# Reading an antibody interface with ThiS, mutation by mutation

The target is the sulfur carrier protein ThiS.

Target sequence: MRIQLNGEPYELPDGQNVAHLLERLELVGRRVAVELNLDIVPRSQHAATALKDGDQVEVVHAIGGG

Starting antibody Fv, with VH and VL each numbered sequentially: VH: EVQLVQSGAEVKKPGSSVKVSCKASGGIFLDLLLSWVRQAPGQGLEWMGGIDVKYGETNYAQKFQGRVTITADESTSTAYMELSSLRSEDTAVYYCARLSLEAPALMDSWGQGTLVTVSS VL: NFMLTQPHSVSESPGKTVTISCTRSSGGGRIKAIYWYQQRPGSAPTTVIYRKDVRFSGVPDRFSGSIDSSSNSASLTISGLKTEDEADYYCQSRDDSVRSFVFGGGTKLTVL

Modelled complex:
Amino acid sequence: MRIQLNGEPYELPDGQNVAHLLERLELVGRRVAVELNLDIVPRSQHAATALKDGDQVEVVHAIGGG
Amino acid sequence: EVQLVQSGAEVKKPGSSVKVSCKASGGIFLDLLLSWVRQAPGQGLEWMGGIDVKYGETNYAQKFQGRVTITADESTSTAYMELSSLRSEDTAVYYCARLSLEAPALMDSWGQGTLVTVSS
Amino acid sequence: NFMLTQPHSVSESPGKTVTISCTRSSGGGRIKAIYWYQQRPGSAPTTVIYRKDVRFSGVPDRFSGSIDSSSNSASLTISGLKTEDEADYYCQSRDDSVRSFVFGGGTKLTVL
């Protein structure tokens, strides 16, 4: 599937969730905010939040990006 | 349960600096994401900046860039906010607050506030 | 960057329902996750809503949040108003364009 990640196209396997995306970005254990289609995805819901083709995802540092 | 206890009120002259402390207890200090927010008398809340304690990474609101420094001391479980070149408009209550790891724009625990009065 | 605009004050009688709006400026992009804080006089703020519609732990179920994308706004609704609800209420969101957090101007709720 293809998503928009921080405004850029990004390819990942079909059926993956937010937790899988963070593993692929090497951000496991890092303090990040994740937004999916303009809504926050709480950390406890990363593994329960599936991604689909065309999703808009933002991954930023928790203290305001950077 | 994290508790945040701040240093006492201060009276400062224009052009000086203030350093407010925020001591954390009831959690793991290196896990903390801390923000500083101020509130001028009769006014709303204004975000100043924050720190990721584990990595020492800071981010400052553009309005305060160059005047604010946020630091953390693991040995005392204490964070600090220093504001330099003080003016009367900097008279406010200064809060430290923890950013939630669950929802990292949420300030889910707040210190009691520190009144800083800037007067000539 | 954007602004979050709230009414300066609202008032309503005990037992009634009040709604406090929080509108993101049109030039600042679409409304996002919104957090709501309550501040009683002389106290630090406390969390009421930590997502568009999720109550913080220990918050009574008479507090609810919603998002209206068509008006680019969020709302905090308090039903069954009690005198203890008299406080200032702030909305807050993240502004990724300037890597900061933005608070609304605050709303003073008076329970008459």

Every structure and change in binding described here is a computer prediction, and none comes from an experiment.

## Round 1: VH E102→R

Does VH E102→R, in CDR-H3, loosen the binder's hold on the target? Yes, the predicted hold is weaker, so the starting design remains our reference, the best so far.

The glutamate rests against target P42 and S44, hydrogen-bonds to S44, and pairs backbone to backbone with target R43. Arginine only grazes this stretch. It probably fits the hydrogen-bonding site poorly, and its positive charge may be unwelcome beside R43.

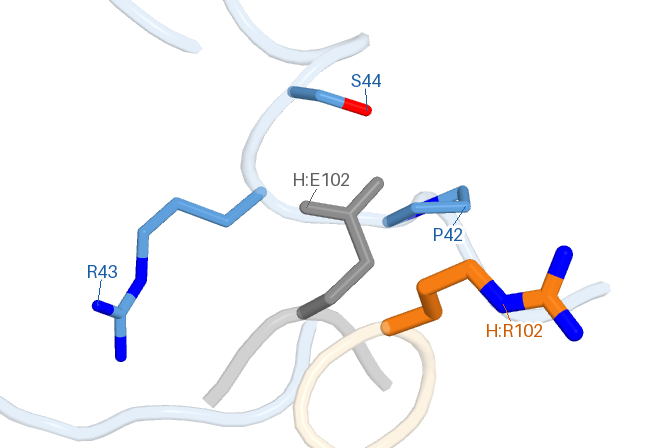
VH E102→R beside target P42, R43 and S44, with the old side chain in gray, the new one in orange and target residues in blue. The close-ups each come from a single predicted structure, whose polar contacts are dashed; the description keeps to bonds found in a majority of the models.

## Round 2: VH D31→A

Does the antibody bind better with VH D31→A, in CDR-H1? No, it is predicted to bind worse, and we keep the aspartate.

Either residue hydrogen-bonds to target R31 through its backbone, so the direct contacts do not explain the loss. Perhaps the aspartate's negative charge attracts that arginine from a distance.

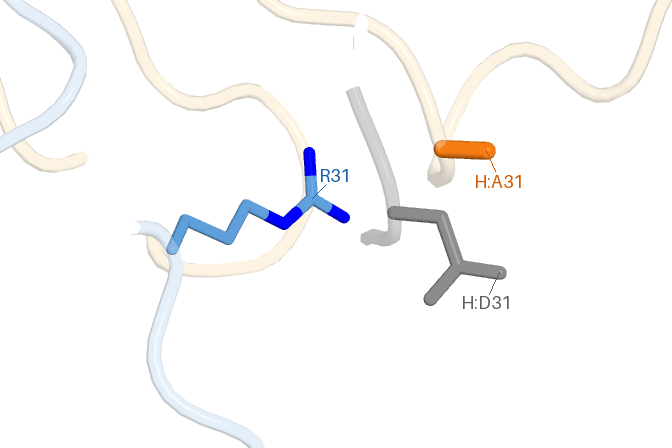
VH D31→A beside target R31.

## Round 3: VH A105→Y

How does VH A105→Y, in CDR-H3, affect the favourability of binding? It rises sharply in the model, and this variant becomes the reference.

Alanine has no lasting contact with ThiS. Tyrosine reaches target A33, E35, I40 and V60 and forms a hydrogen bond with E35. The likely benefit is that a larger side chain covers a mostly nonpolar patch that alanine cannot reach.

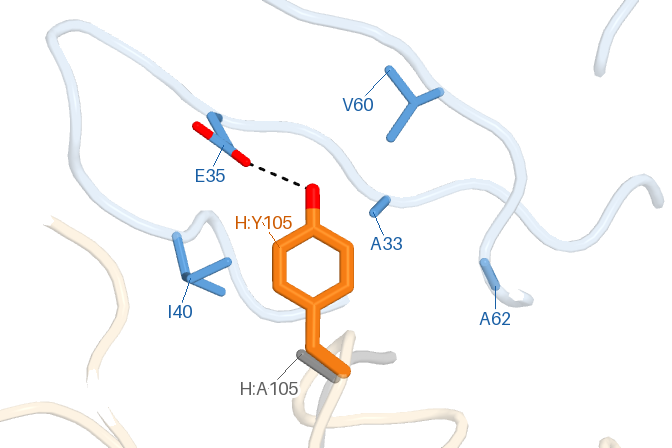
VH A105→Y among target A33, E35, I40, V60 and A62.

## Round 4: VH Y55→F and VL R94→F

Is the hold reduced when we combine VH Y55→F in CDR-H2 with VL R94→F in CDR-L3? No, it is predicted to become firmer, and both mutations join the reference.

At VH 55, the ring lies against target R30 with or without its hydroxyl. At VL 94, arginine touches target V60 and G64 and hydrogen-bonds to the G64 backbone, whereas phenylalanine simply rests on G64. An uncharged ring may be easier to bury there, but we cannot divide the credit between the mutations.

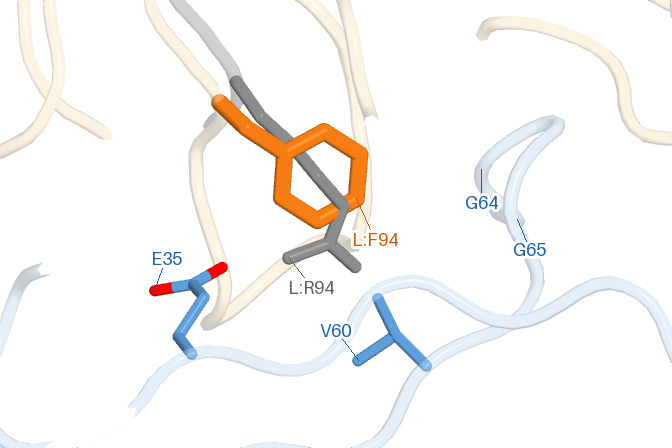
VL R94→F near target E35, V60, G64 and G65.

## Round 5: VH E102→L and VL D96→N

Do VH E102→L in CDR-H3 and VL D96→N in CDR-L3 make a better binder? No, predicted binding is far worse, and neither is kept.

Leucine gives up the glutamate's hydrogen bonds to target R43 and S44 and merely brushes target I40. Asparagine removes a negative charge near target E35 and E58 and hydrogen-bonds to target N6, while the whole binder shifts position. Round 1 makes the lost glutamate a reasonable suspect, although either mutation could contribute.

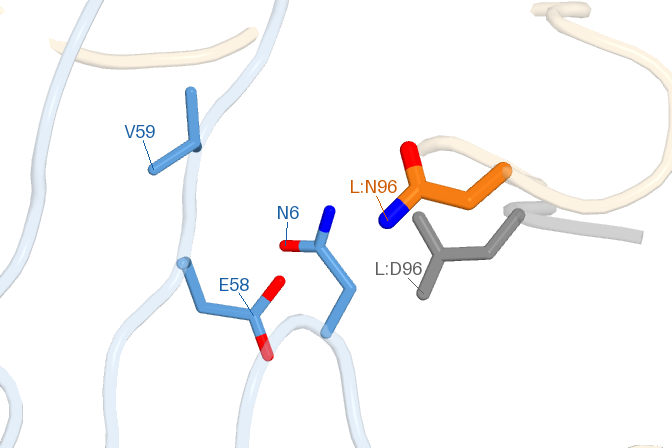
VL D96→N near target N6, E58 and V59, with the old binder superimposed on the new pose.

## Round 6: VH L101→D

What does VH L101→D, in CDR-H3, do to the favourability of binding? The model says it goes down, so leucine stays.

Leucine lies against target R31, and aspartate turns that contact into a salt bridge. Meanwhile, R31 loses its salt bridge to VH D52 and its hydrogen bond to the VH L30 backbone. The new charge seems to compete for an arginine that already has good partners.

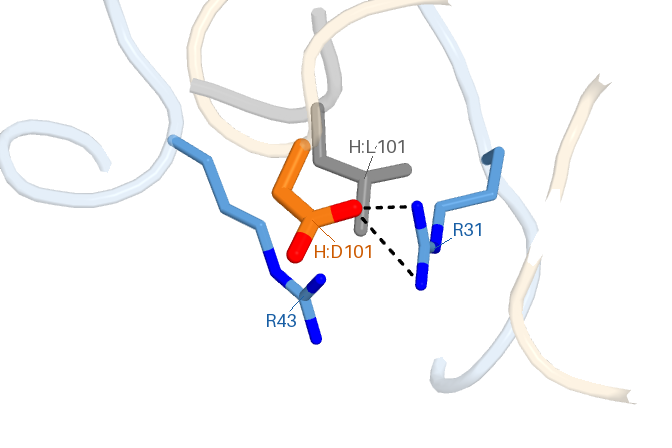
VH L101→D beside target R31 and R43.

## Round 7: VL A33→L and VL F101→L

Would VL A33→L in CDR-L1, together with VL F101→L in CDR-L3, weaken the grip? Yes, the predicted grip is much weaker, and the reference stands.

VL 33 still touches target I40, and VL 101 still touches target I63. Elsewhere, VH E57 loses its salt bridge to target R30, VH N59 leaves I63, and VH Y105 loses its hydrogen bond to target E35. The altered shapes may disturb the wider fit, though neither mutation is tested alone.

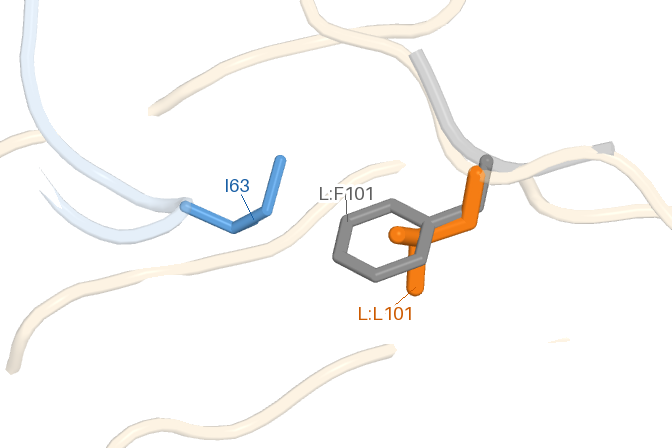
VL F101→L beside target I63, with the old binder superimposed on the new pose.

## Round 8: VH N59→W

Is binding better with VH N59→W, in CDR-H2? No, it is computed to be much worse, so we retain asparagine.

Asparagine fits against I63, G64 and G65 in the target's tail. Tryptophan still meets I63 and G64, but the binder moves, and VH L30 and K54 lose contacts with target R31. The bulky ring probably cannot be accommodated without unsettling other parts of the interface.

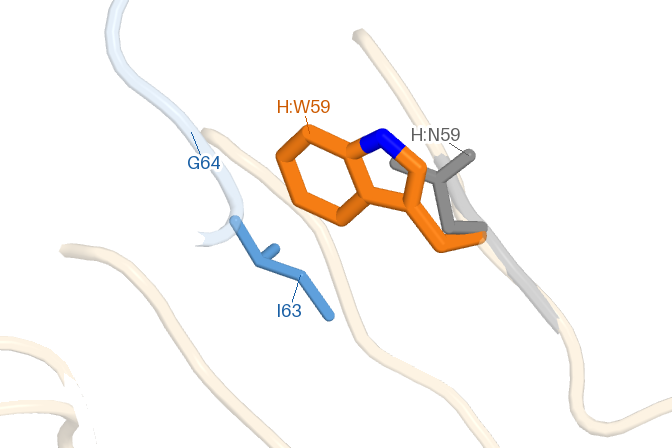
VH N59→W beside target I63 and G64, with the old binder superimposed on the new pose.

## Round 9: VH E102→Y and VL F94→H

How favourable is binding after VH E102→Y in CDR-H3 and VL F94→H in CDR-L3? It is predicted to be far less favourable, and the pair is dropped.

In the reference, the glutamate hydrogen-bonds to target R43 and S44, and the phenylalanine touches target G64. The model finds no reliable placement for this variant, so its contacts are unknown. The result fits the earlier losses at VH 102, without ruling out a cost from histidine.

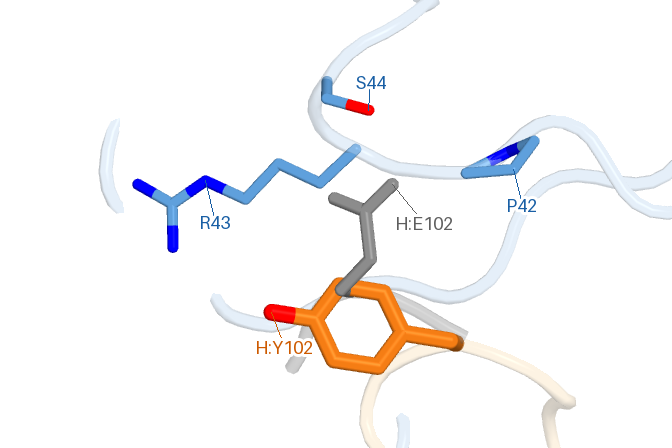
VH E102→Y shown with target P42, R43 and S44.

## Round 10: VH V53→D

Does VH V53→D, in CDR-H2, reduce the hold on ThiS? No, the predicted hold is about the same, and the reference keeps its valine.

Valine scarcely reaches target R31, and aspartate makes no consistent contact. R31 gains a contact with VH F55 and loses its hydrogen bond to the VH D31 backbone. VH 53 may be too peripheral for this substitution to matter much.

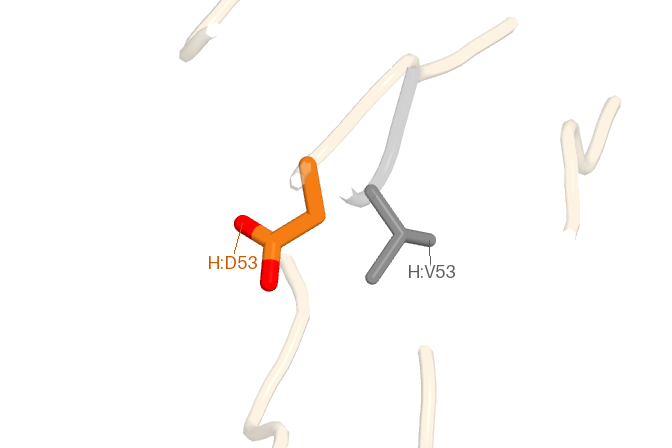
VH V53→D, with no target residue near enough to be drawn.

## Round 11: VH D31→Y

Does the binder do better with VH D31→Y, in CDR-H1? No, predicted binding is far worse, and aspartate stays.

The backbone hydrogen bond to target R31 survives, although VH D52 loses touch with target I63 and VL R99 loses its backbone bond to target G65. Alanine and tyrosine both remove a negative charge, which suggests that the charge matters. Tyrosine's bulk may add a further cost.

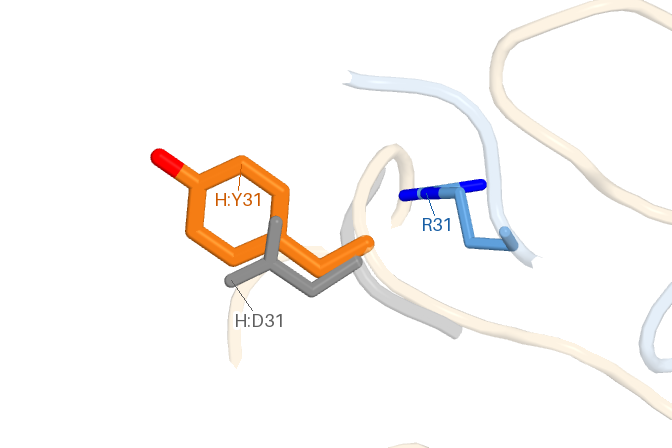
VH D31→Y beside target R31.

## Round 12: VH Y105→L

Which way does VH Y105→L, in CDR-H3, move the favourability of binding? It hardly moves in the model, and we carry tyrosine forward.

Leucine still covers target A33 and V60, but lacks the contact with target I40 and the hydrogen bond to target E35. Set beside round 3, this suggests that nonpolar bulk matters more here than the hydrogen bond. Adjustments nearby, such as VH P104 meeting target V32, may also compensate.

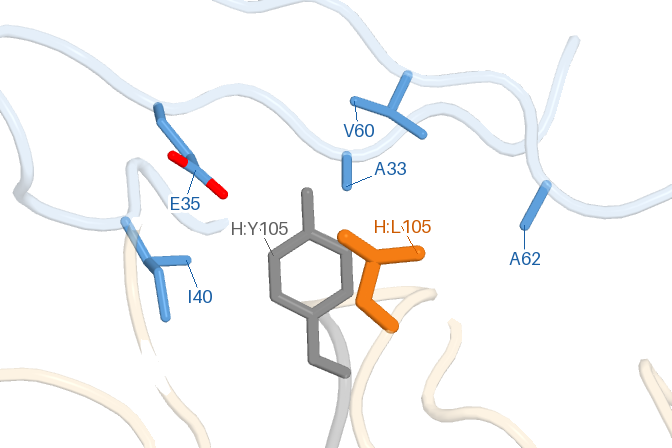
VH Y105→L among target A33, E35, I40, V60 and A62.

## Round 13: VH F55→W and VL K32→D

Do VH F55→W in CDR-H2 and VL K32→D in CDR-L1 loosen the hold? Yes, the modelled hold is greatly reduced, and neither is adopted.

Tryptophan preserves the ring contact with target R30. The lysine touches target L38 and forms a salt bridge with target E35, whereas aspartate loses these interactions and sets its own negative charge against E35. Repulsion is a plausible explanation, although the larger ring could share the blame.

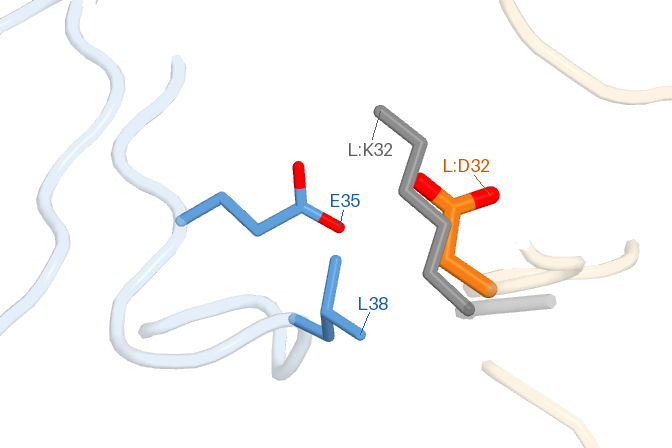
VL K32→D beside target E35 and L38.

## Round 14: VL R51→K and VL F94→Y

Does binding improve with VL R51→K in CDR-L2 and VL F94→Y in CDR-L3? No, it is predicted to be much worse, so the reference is unchanged.

Arginine forms a salt bridge with target D39, hydrogen-bonds to the target I40 backbone, and lies against I40 and P42. Lysine only just reaches D39, perhaps because it lacks arginine's broad hydrogen-bonding group. Tyrosine keeps the contact with target G64, but we cannot exclude a penalty from its added hydroxyl.

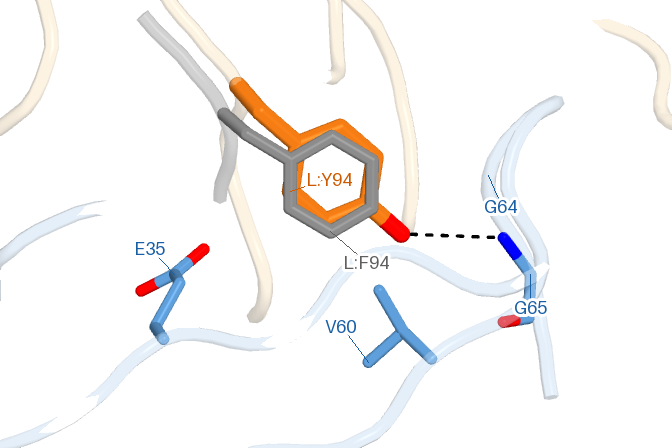
VL F94→Y near target E35, V60, G64 and G65.

## Round 15: VL R99→Y

How does the favourability of binding respond to VL R99→Y, in CDR-L3? It falls steeply in the prediction, and arginine stays.

Arginine lies along target V60, G64 and G65 and pairs with the G65 backbone. Tyrosine instead hydrogen-bonds to the backbone of target H61, A62 and I63, while VH L33 and N59 lose their contacts with I63. The new bonds apparently fail to repay the disturbance around the target's tail.

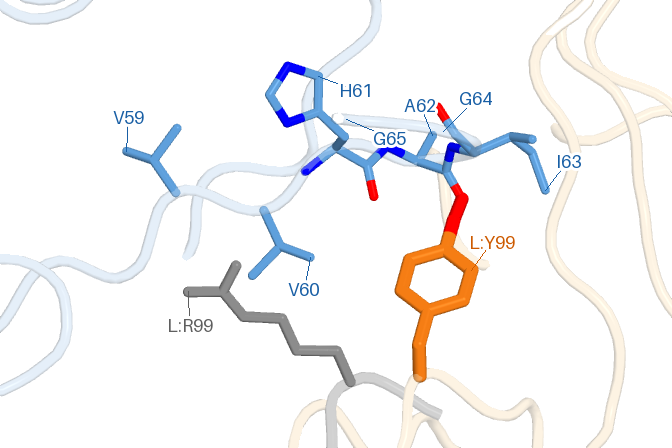
VL R99→Y alongside the target stretch from V59 to G65.

## Round 16: VH A103→D

Does VH A103→D, in CDR-H3, weaken the hold? No, the predicted hold becomes firmer, and this variant is the new reference.

Alanine makes no steady contact, and aspartate only skims target I40. Some packing elsewhere against target I40 and I63 is even lost, so the contacts do not explain the gain.

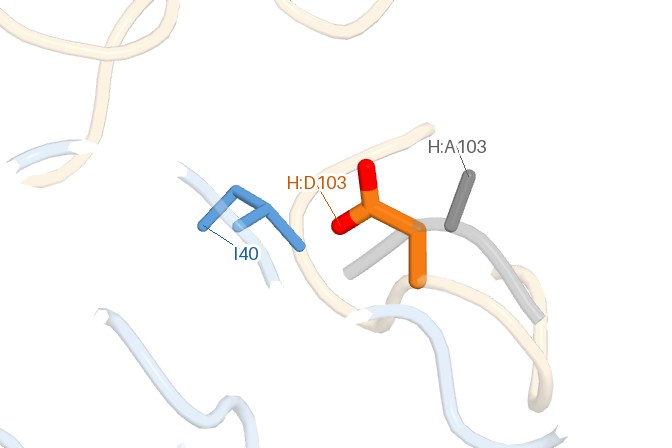
VH A103→D near target I40.

## Round 17: VH I51→W

Does the antibody bind better with VH I51→W, in CDR-H2? No, predicted binding is about the same, and isoleucine stays.

Both side chains make only glancing contact with target I63, so the extra bulk seems to add little to the interface.

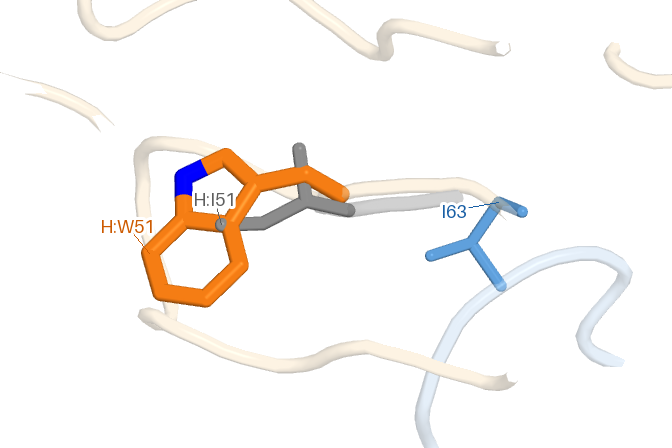
VH I51→W near target I63.

## What does ThiS want from a binder?

The best design is the reference from round 16, which carries VH Y55→F, VH A103→D, VH A105→Y and VL R94→F. It is predicted to bind far better than the start, and its interface is modelled with confidence.

Final sequence: VH: EVQLVQSGAEVKKPGSSVKVSCKASGGIFLDLLLSWVRQAPGQGLEWMGGIDVKFGETNYAQKFQGRVTITADESTSTAYMELSSLRSEDTAVYYCARLSLEDPYLMDSWGQGTLVTVSS VL: NFMLTQPHSVSESPGKTVTISCTRSSGGGRIKAIYWYQQRPGSAPTTVIYRKDVRFSGVPDRFSGSIDSSSNSASLTISGLKTEDEADYYCQSFDDSVRSFVFGGGTKLTVL

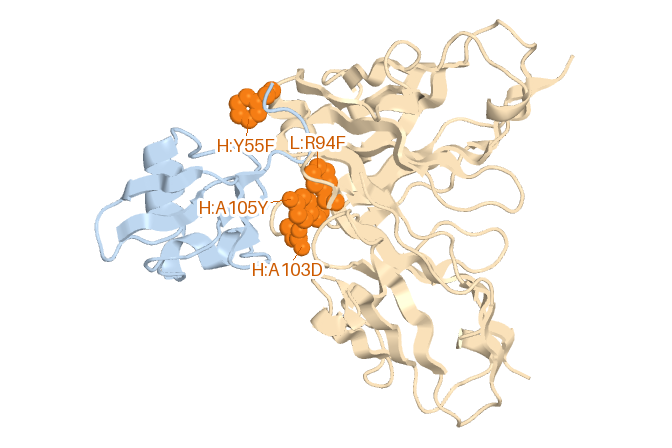
The final complex, with the target in pale blue, the binder in pale orange and the side chains that differ from the start as orange spheres.

The predictions favour a substantial hydrophobic side chain at VH 105, over the target patch around A33, where tyrosine and leucine do about equally well. They also favour phenylalanines at VH 55 and VL 94, a gain seen only as a pair, and aspartate at VH 103, for reasons that remain unclear.

Among polar positions, they favour glutamate at VH 102 for target R43 and S44, and aspartate at VH 31 near target R31. Along the target's tail, they prefer a compact asparagine at VH 59 and arginine at VL 99. Paired mutations give less direct support for keeping VL K32 opposite target E35, VL A33 and R51 near target I40, and VL F101 by the tail.

The changes to avoid, on these predictions, are bulky rings at VH 31, VH 59 or VL 99, aspartate in place of the VH 101 leucine, and probably a negative charge at VL 32. A new salt bridge or hydrogen bond has to be weighed against the contacts it displaces.